An arginine stands midway along one of the target's helices, a charged side chain among leucines, an isoleucine and an alanine. The target is a DsrE family protein from a Chloroflexota bacterium, and the design is a 69-residue minibinder. All structures and binding effects here are predictions, and nothing has been measured.

Target: MSPPRVAPPAIVVLRRGPASERGWLGLRIALALGIGGGEVTVWLCGEGAGWALPLDARAWLGGDPGRDLDGLVDDVGAAVLVDRESLEAIGAGAAALRRGVVAAGPDEYARGLSRAAQVLAV

Starting binder: MILDFDGSKEDFKQLFEILLEYFEDNYEDNPPDFEELRKIFDFEFEDVDDDSEIMKFIEKIIEELMEFS

Computed backbone of the complex, before any changes:
């Protein structure tokens, strides 16, 4: 019925973590791209690996970043991947991951980059 | 396209254009006036001169775009 809508694939690389306003903005950008019809991958690395863990501060900056992560997984169907080395560097194990977040390595990252029409590092 | 977003005003402008591209493809029946949104962005962004205000301005634009999805 509706014509197919295939927005360009995008990967959003989040290097900034939950302590950063810009890290949260990165999540919102990824959510917006998915609402806009994009096939979205979120790659959490560096301090951004902190987004892969349960968040303690809900009203941070007047919002709830946990809801944005839930929206990425549940509403948009985004692939949310955390760099395994970055996760280890912040002292976390795979058992601590939020629902919907998957630990992944450099091969998954390289494939995401090679498929993406848009690469946004935040 | 590749954008390494470091928070400069030029990076925010490029980010805004990427977001509009995705939303223009999504709003077939009752699109917002994307040219008017661009004018608002250019005017408001010219007045914003610190990082916290830039982040709030971009967040407001994203929220308005999401309201049309």

That arginine is R28. The binder lays its helices 1 and 3 against this region and pairs its first strand with the target's strand from A117 to A121. Each variant is compared with the parent, the best design up to that point.

## Position 62

How does I62W look for binding? Very poor, as predicted: no reliable complex emerges. In helix 3, I62 only grazes the target's L25, R28, I29 and A32. Light contact need not mean spare room, and tryptophan is probably too bulky here.

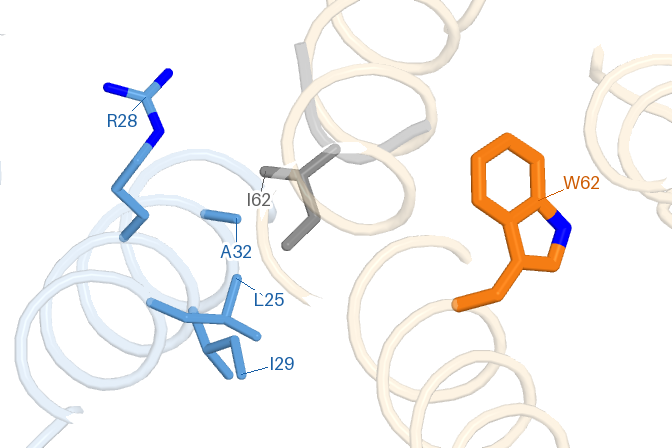
I62W overlaid on the parent's pose, with the old side chain gray, the new one orange and the target's L25, R28, I29 and A32 blue. Dashes in these pictures mark polar contacts in a single prediction; only those that persist from model to model count as bonds in the text.

## Position 59

Would the binder bind better or worse after E59M? Better, by prediction, and the substitution is kept. On helix 3, glutamate forms a salt bridge with the target's R28, whereas methionine lies against W24, L25 and R28. The wider nonpolar contact seems to outweigh losing both that bridge and the one from binder D51 to target R22.

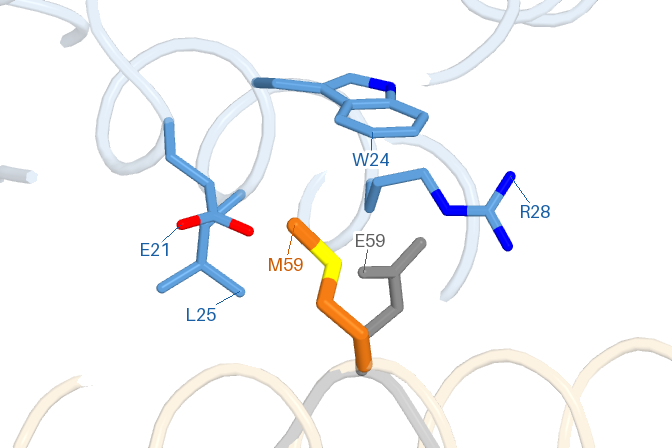
E59M with the target's E21, W24, L25 and R28.

## Position 19

Does L19N help the binder attach? No, predicted binding is far worse, with no dependable pose. L19, in helix 1, rests on the target's L33. Asparagine probably puts a polar amide where it loses water and finds no hydrogen-bonding partner.

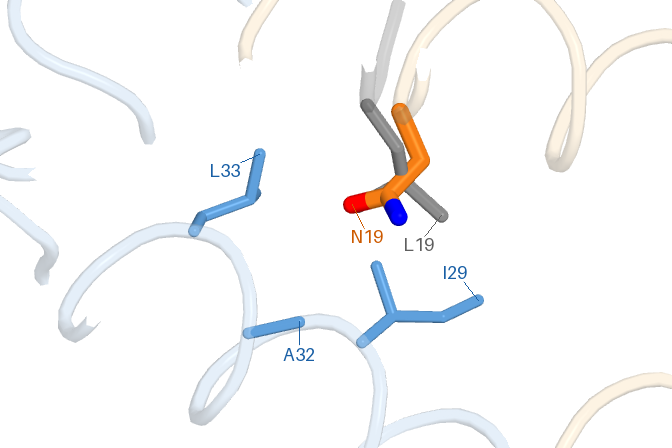
L19N with the target's I29, A32 and L33.

## Position 1

What is the outlook for M1S? Promising: predicted binding improves, and this becomes the parent. Both residues pair through the backbone with the target's A117 and V119. Methionine also leans on target Q118, while serine hydrogen-bonds to it, which may secure the strand's end. Binder I18 also gains contact with target L120.

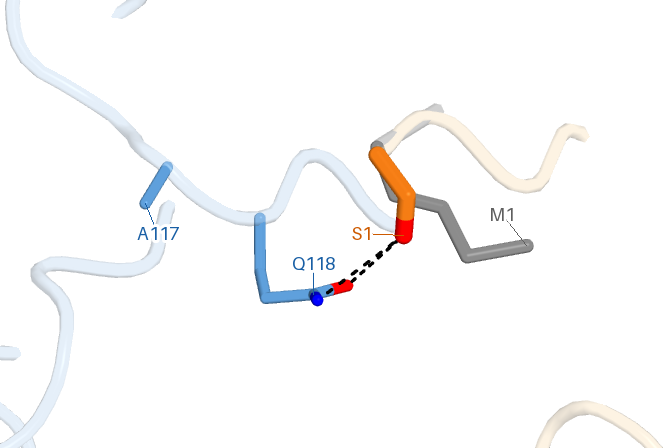
M1S with the target's A117 and Q118.

## Position 55

Is binding stronger or weaker with M55R? Weaker, the prediction says. From helix 3, methionine covers the target's E21, R22 and L25. Arginine forms a salt bridge with E21 but leaves the other two, apparently a poor exchange.

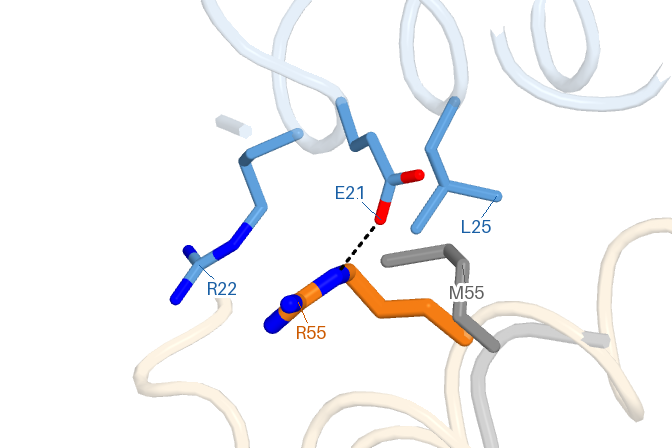
M55R with the target's E21, R22 and L25.

## Positions 3, 15, 22 and 62

Does the binder attach better with L3R, L15I, Y22Q and I62D together? No, it is predicted to fare far worse, and no credible pose is found. In the parent, L3 touches target L120, L15 touches I29 and L120, Y22 nestles by P8 and L33, and I62 meets R28. Adding charge or polarity to so much packed surface is probably costly, but no single substitution can be blamed.

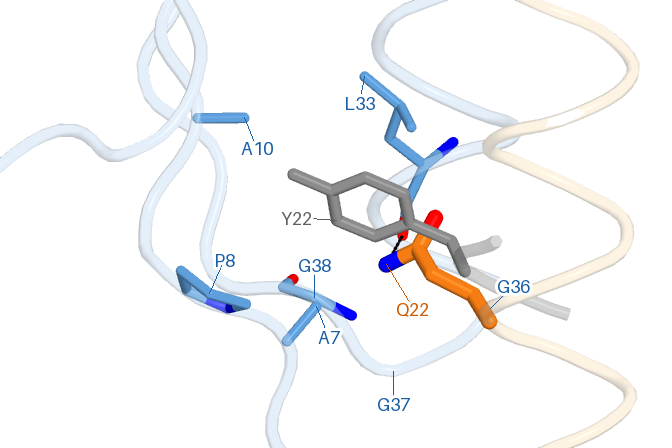
Y22Q with the target's A7, P8, A10, L33, G36, G37 and G38.

## Position 22

How does Y22L look? Very poor; modelled binding falls sharply. The helix 1 tyrosine reaches the target's A7, P8, L33, G36, G38 and Q118, and hydrogen-bonds to the P8 backbone. Leucine retains only L33 and G36, suggesting that this site needs the ring's reach, its hydroxyl or both.

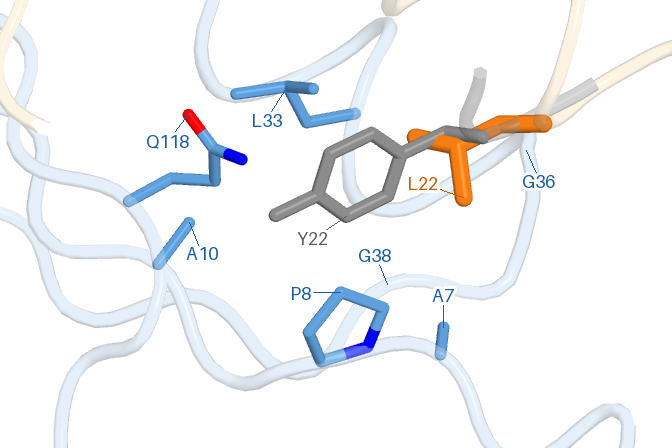
Y22L with the target's A7, P8, A10, L33, G36, G38 and Q118.

## Positions 15 and 26

Would L15V with N26Q bind better or worse? Better, as computed, and both carry forward. In helix 1, valine keeps leucine's contact with target I29 but gives up L120. In the following loop, the longer glutamine still touches target G36 and shifts the hydrogen bond from that residue's backbone to I35's. Binder L19 also gains target A32. Either substitution could be responsible.

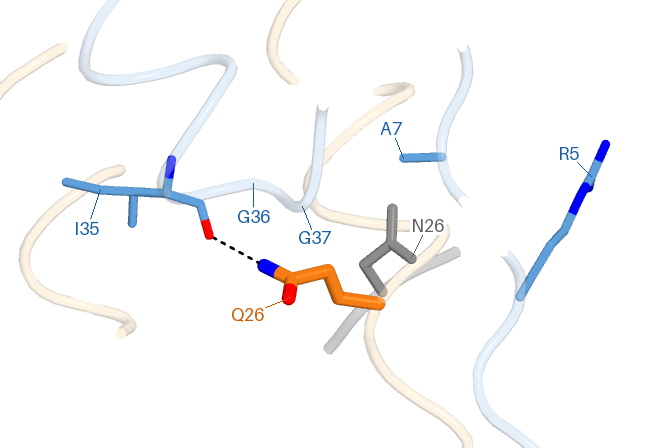
N26Q with the target's R5, A7, I35, G36 and G37.

## Positions 19 and 23

Do L19I and F23M improve attachment? No, the binder is expected to attach less well. Isoleucine keeps leucine's contacts with the target's A32 and L33. One turn along helix 1, phenylalanine covers A32, I35 and G36, while methionine merely brushes A32 and G36. Losing the ring is a plausible cause, though the pair is not separated.

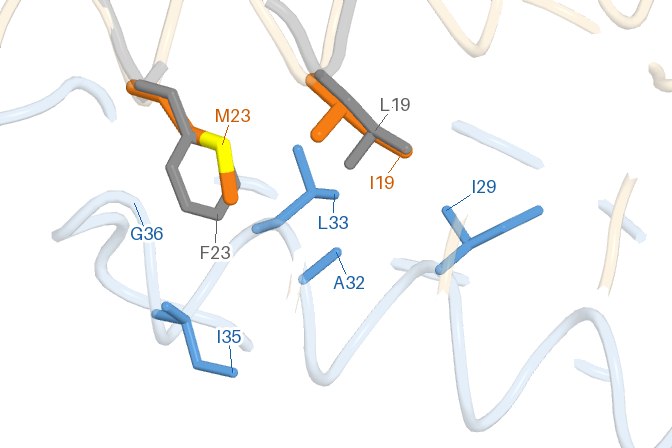
L19I and F23M with the target's I29, A32, L33, I35 and G36.

## Position 66

What does M66F do for binding? It lowers it, by prediction. Near the end of helix 3, methionine lies on the target's L31, A32 and I35. Phenylalanine keeps these and adds R28, so the contacts alone do not explain the decline.

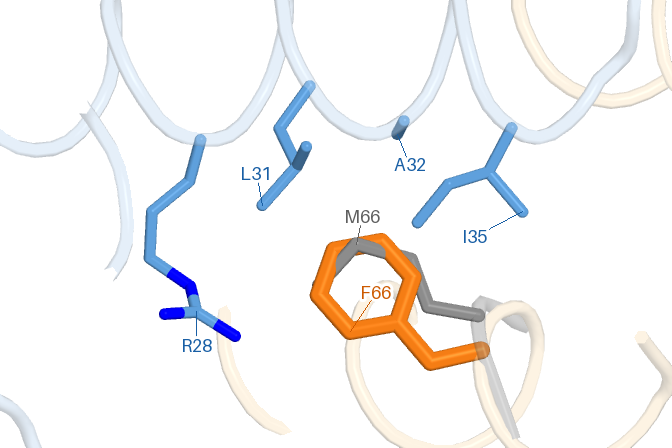
M66F with the target's R28, L31, A32 and I35.

## Position 19 again

Is the binder better or worse off with L19Y? Far worse, according to the prediction, which settles on no trustworthy pose. Leucine fits against the target's A32 and L33, where tyrosine is probably too large. Together with L19N, this suggests that both size and nonpolar character matter.

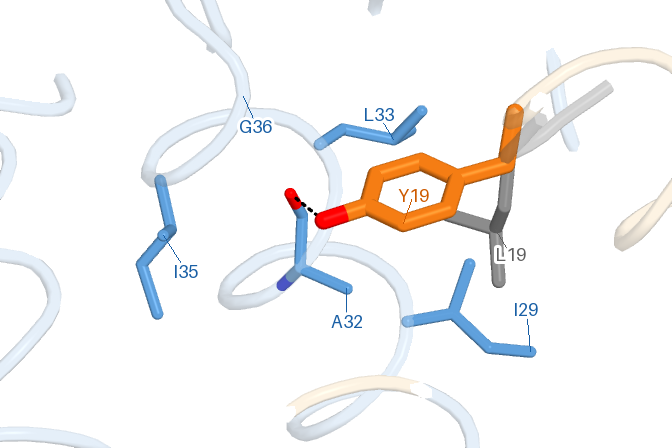
L19Y with the target's I29, A32, L33, I35 and G36.

## Position 18

Does I18W give a firmer hold? No, the predicted hold is much weaker. In helix 1, isoleucine touches target Q118, while tryptophan hydrogen-bonds to it and also reaches L33 and L120. However, binder S1 loses its backbone hydrogen bond to Q118, and binder F12 leaves target L25. The large ring may disturb the surrounding fit.

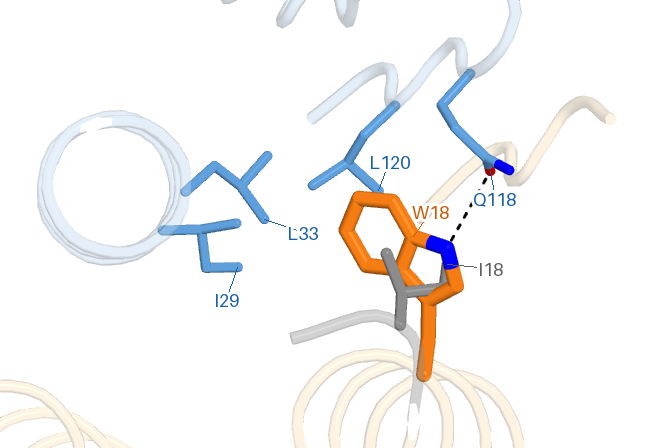
I18W with the target's I29, L33, Q118 and L120.

## Positions 12 and 51

How do F12Y and D51E look together? Favorable: computed binding improves, giving a new parent. In helix 1, tyrosine rests on target L25 just as phenylalanine does. In helix 3, glutamate forms a salt bridge with target R22, where the parent's aspartate has no lasting contact. Binder M55 also shifts from L25 toward R22. The bridge may help, but its share is not isolated.

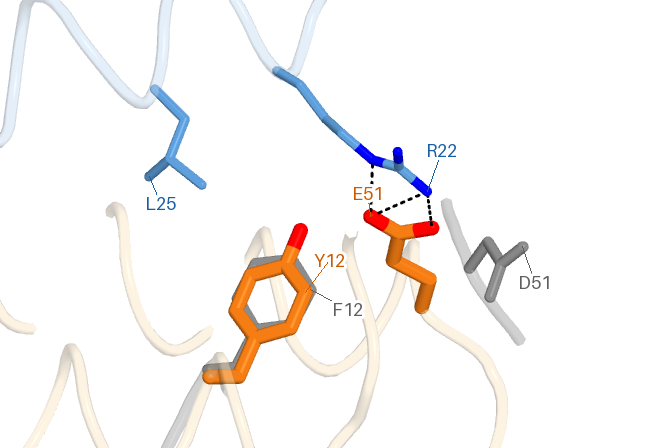
F12Y and D51E with the target's R22 and L25.

## Positions 6, 26, 51 and 59

Would D6P, Q26M, E51N and M59I together strengthen or weaken binding? They are predicted to weaken it greatly, leaving no convincing pose. In the parent, D6 skims the target's R16 and R22, Q26 touches G36, E51 pairs with R22, and M59 spans W24, L25 and R28. Proline restricts the loop, methionine lacks glutamine's amide, asparagine lacks charge, and isoleucine has less reach. Any of these could contribute.

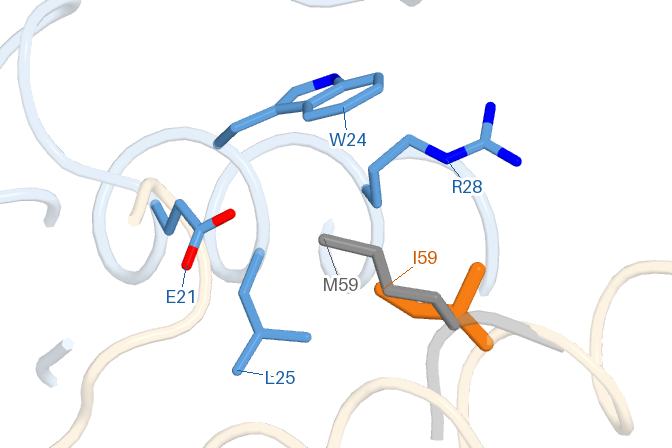
M59I overlaid on the parent's pose, with the target's E21, W24, L25 and R28.

## Positions 14, 54, 63 and 66

Does the binder attach better with Q14K, I54M, E63D and M66F? Yes, by prediction, and all are kept. Positions 14 and 54 make no persistent target contact before or after. On helix 3, D63 forms a salt bridge with target R28, which the parent's E63 hardly reaches, and F66 covers L31, A32 and I35 as methionine does. Since M66F alone is unfavorable, its companions seem to offset it or change its fit.

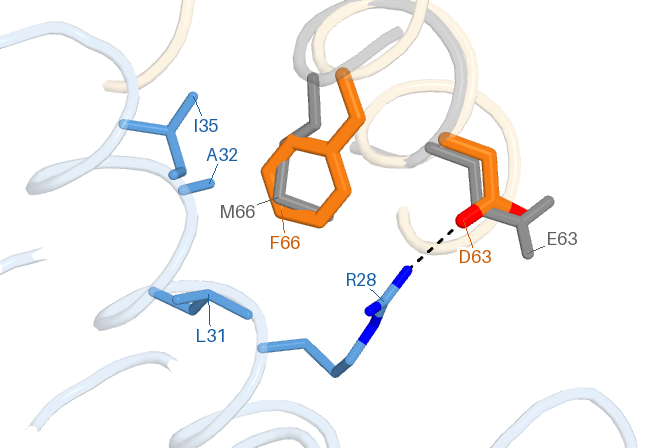
M66F and E63D with the target's R28, L31, A32 and I35.

## Positions 28 and 51

How do E28N and E51D look for binding? Unremarkable: predicted binding is about unchanged, so the parent stays. Binder position 28, in a loop, has no lasting target contact with either residue. D51 keeps the salt bridge to target R22, suggesting that either acid can serve in this background.

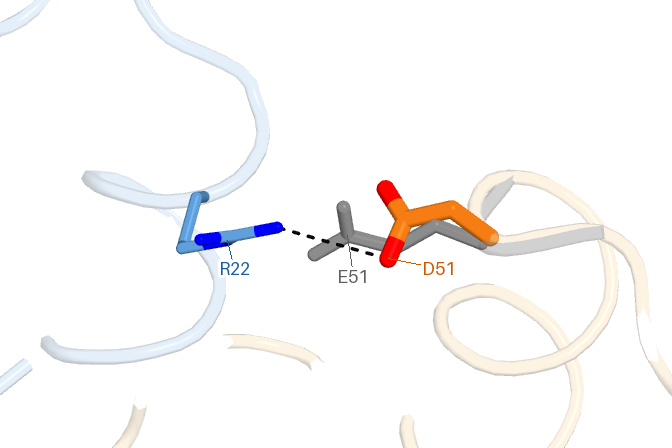
E51D with the target's R22.

## What the target wants

The best design carries M1S, F12Y, Q14K, L15V, N26Q, D51E, I54M, E59M, E63D and M66F. It is predicted to bind far better than the start, with a confidently modelled interface.

Final binder: SILDFDGSKEDYKKVFEILLEYFEDQYEDNPPDFEELRKIFDFEFEDVDDESEMMKFIMKIIDELFEFS

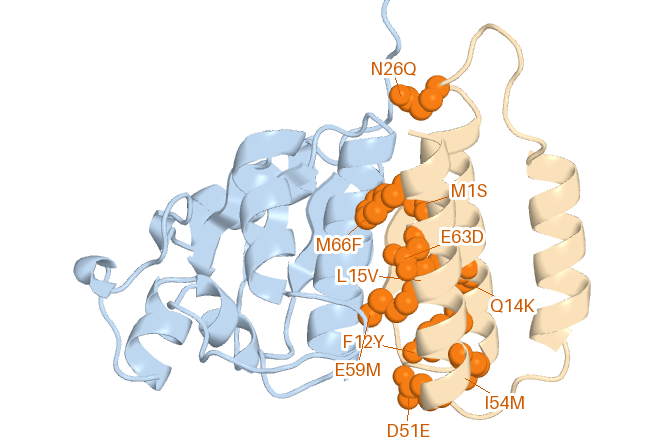
The final complex, with the target pale blue, the binder pale orange and side chains that differ from the start as orange spheres.

The predictions favor a binder strand that pairs with the target's A117, V119 and A121, with serine at position 1 bonding to Q118. On helix 1, they favor tyrosine at 22 to reach the target's P8 backbone, moderate nonpolar side chains at 15, 18 and 19 and, less certainly, phenylalanine at 23.

On helix 3, they favor methionines at 55 and 59 over the patch around target L25, isoleucine at 62 and a nonpolar residue at 66. Acids at 51 and 63 can pair with the target's R22 and R28, though their individual value is not established.

The predictions argue against large rings at 18, 19 and 62, a polar residue at 19, leucine in place of the tyrosine at 22, and trading the packing at 55 or 59 for a salt bridge.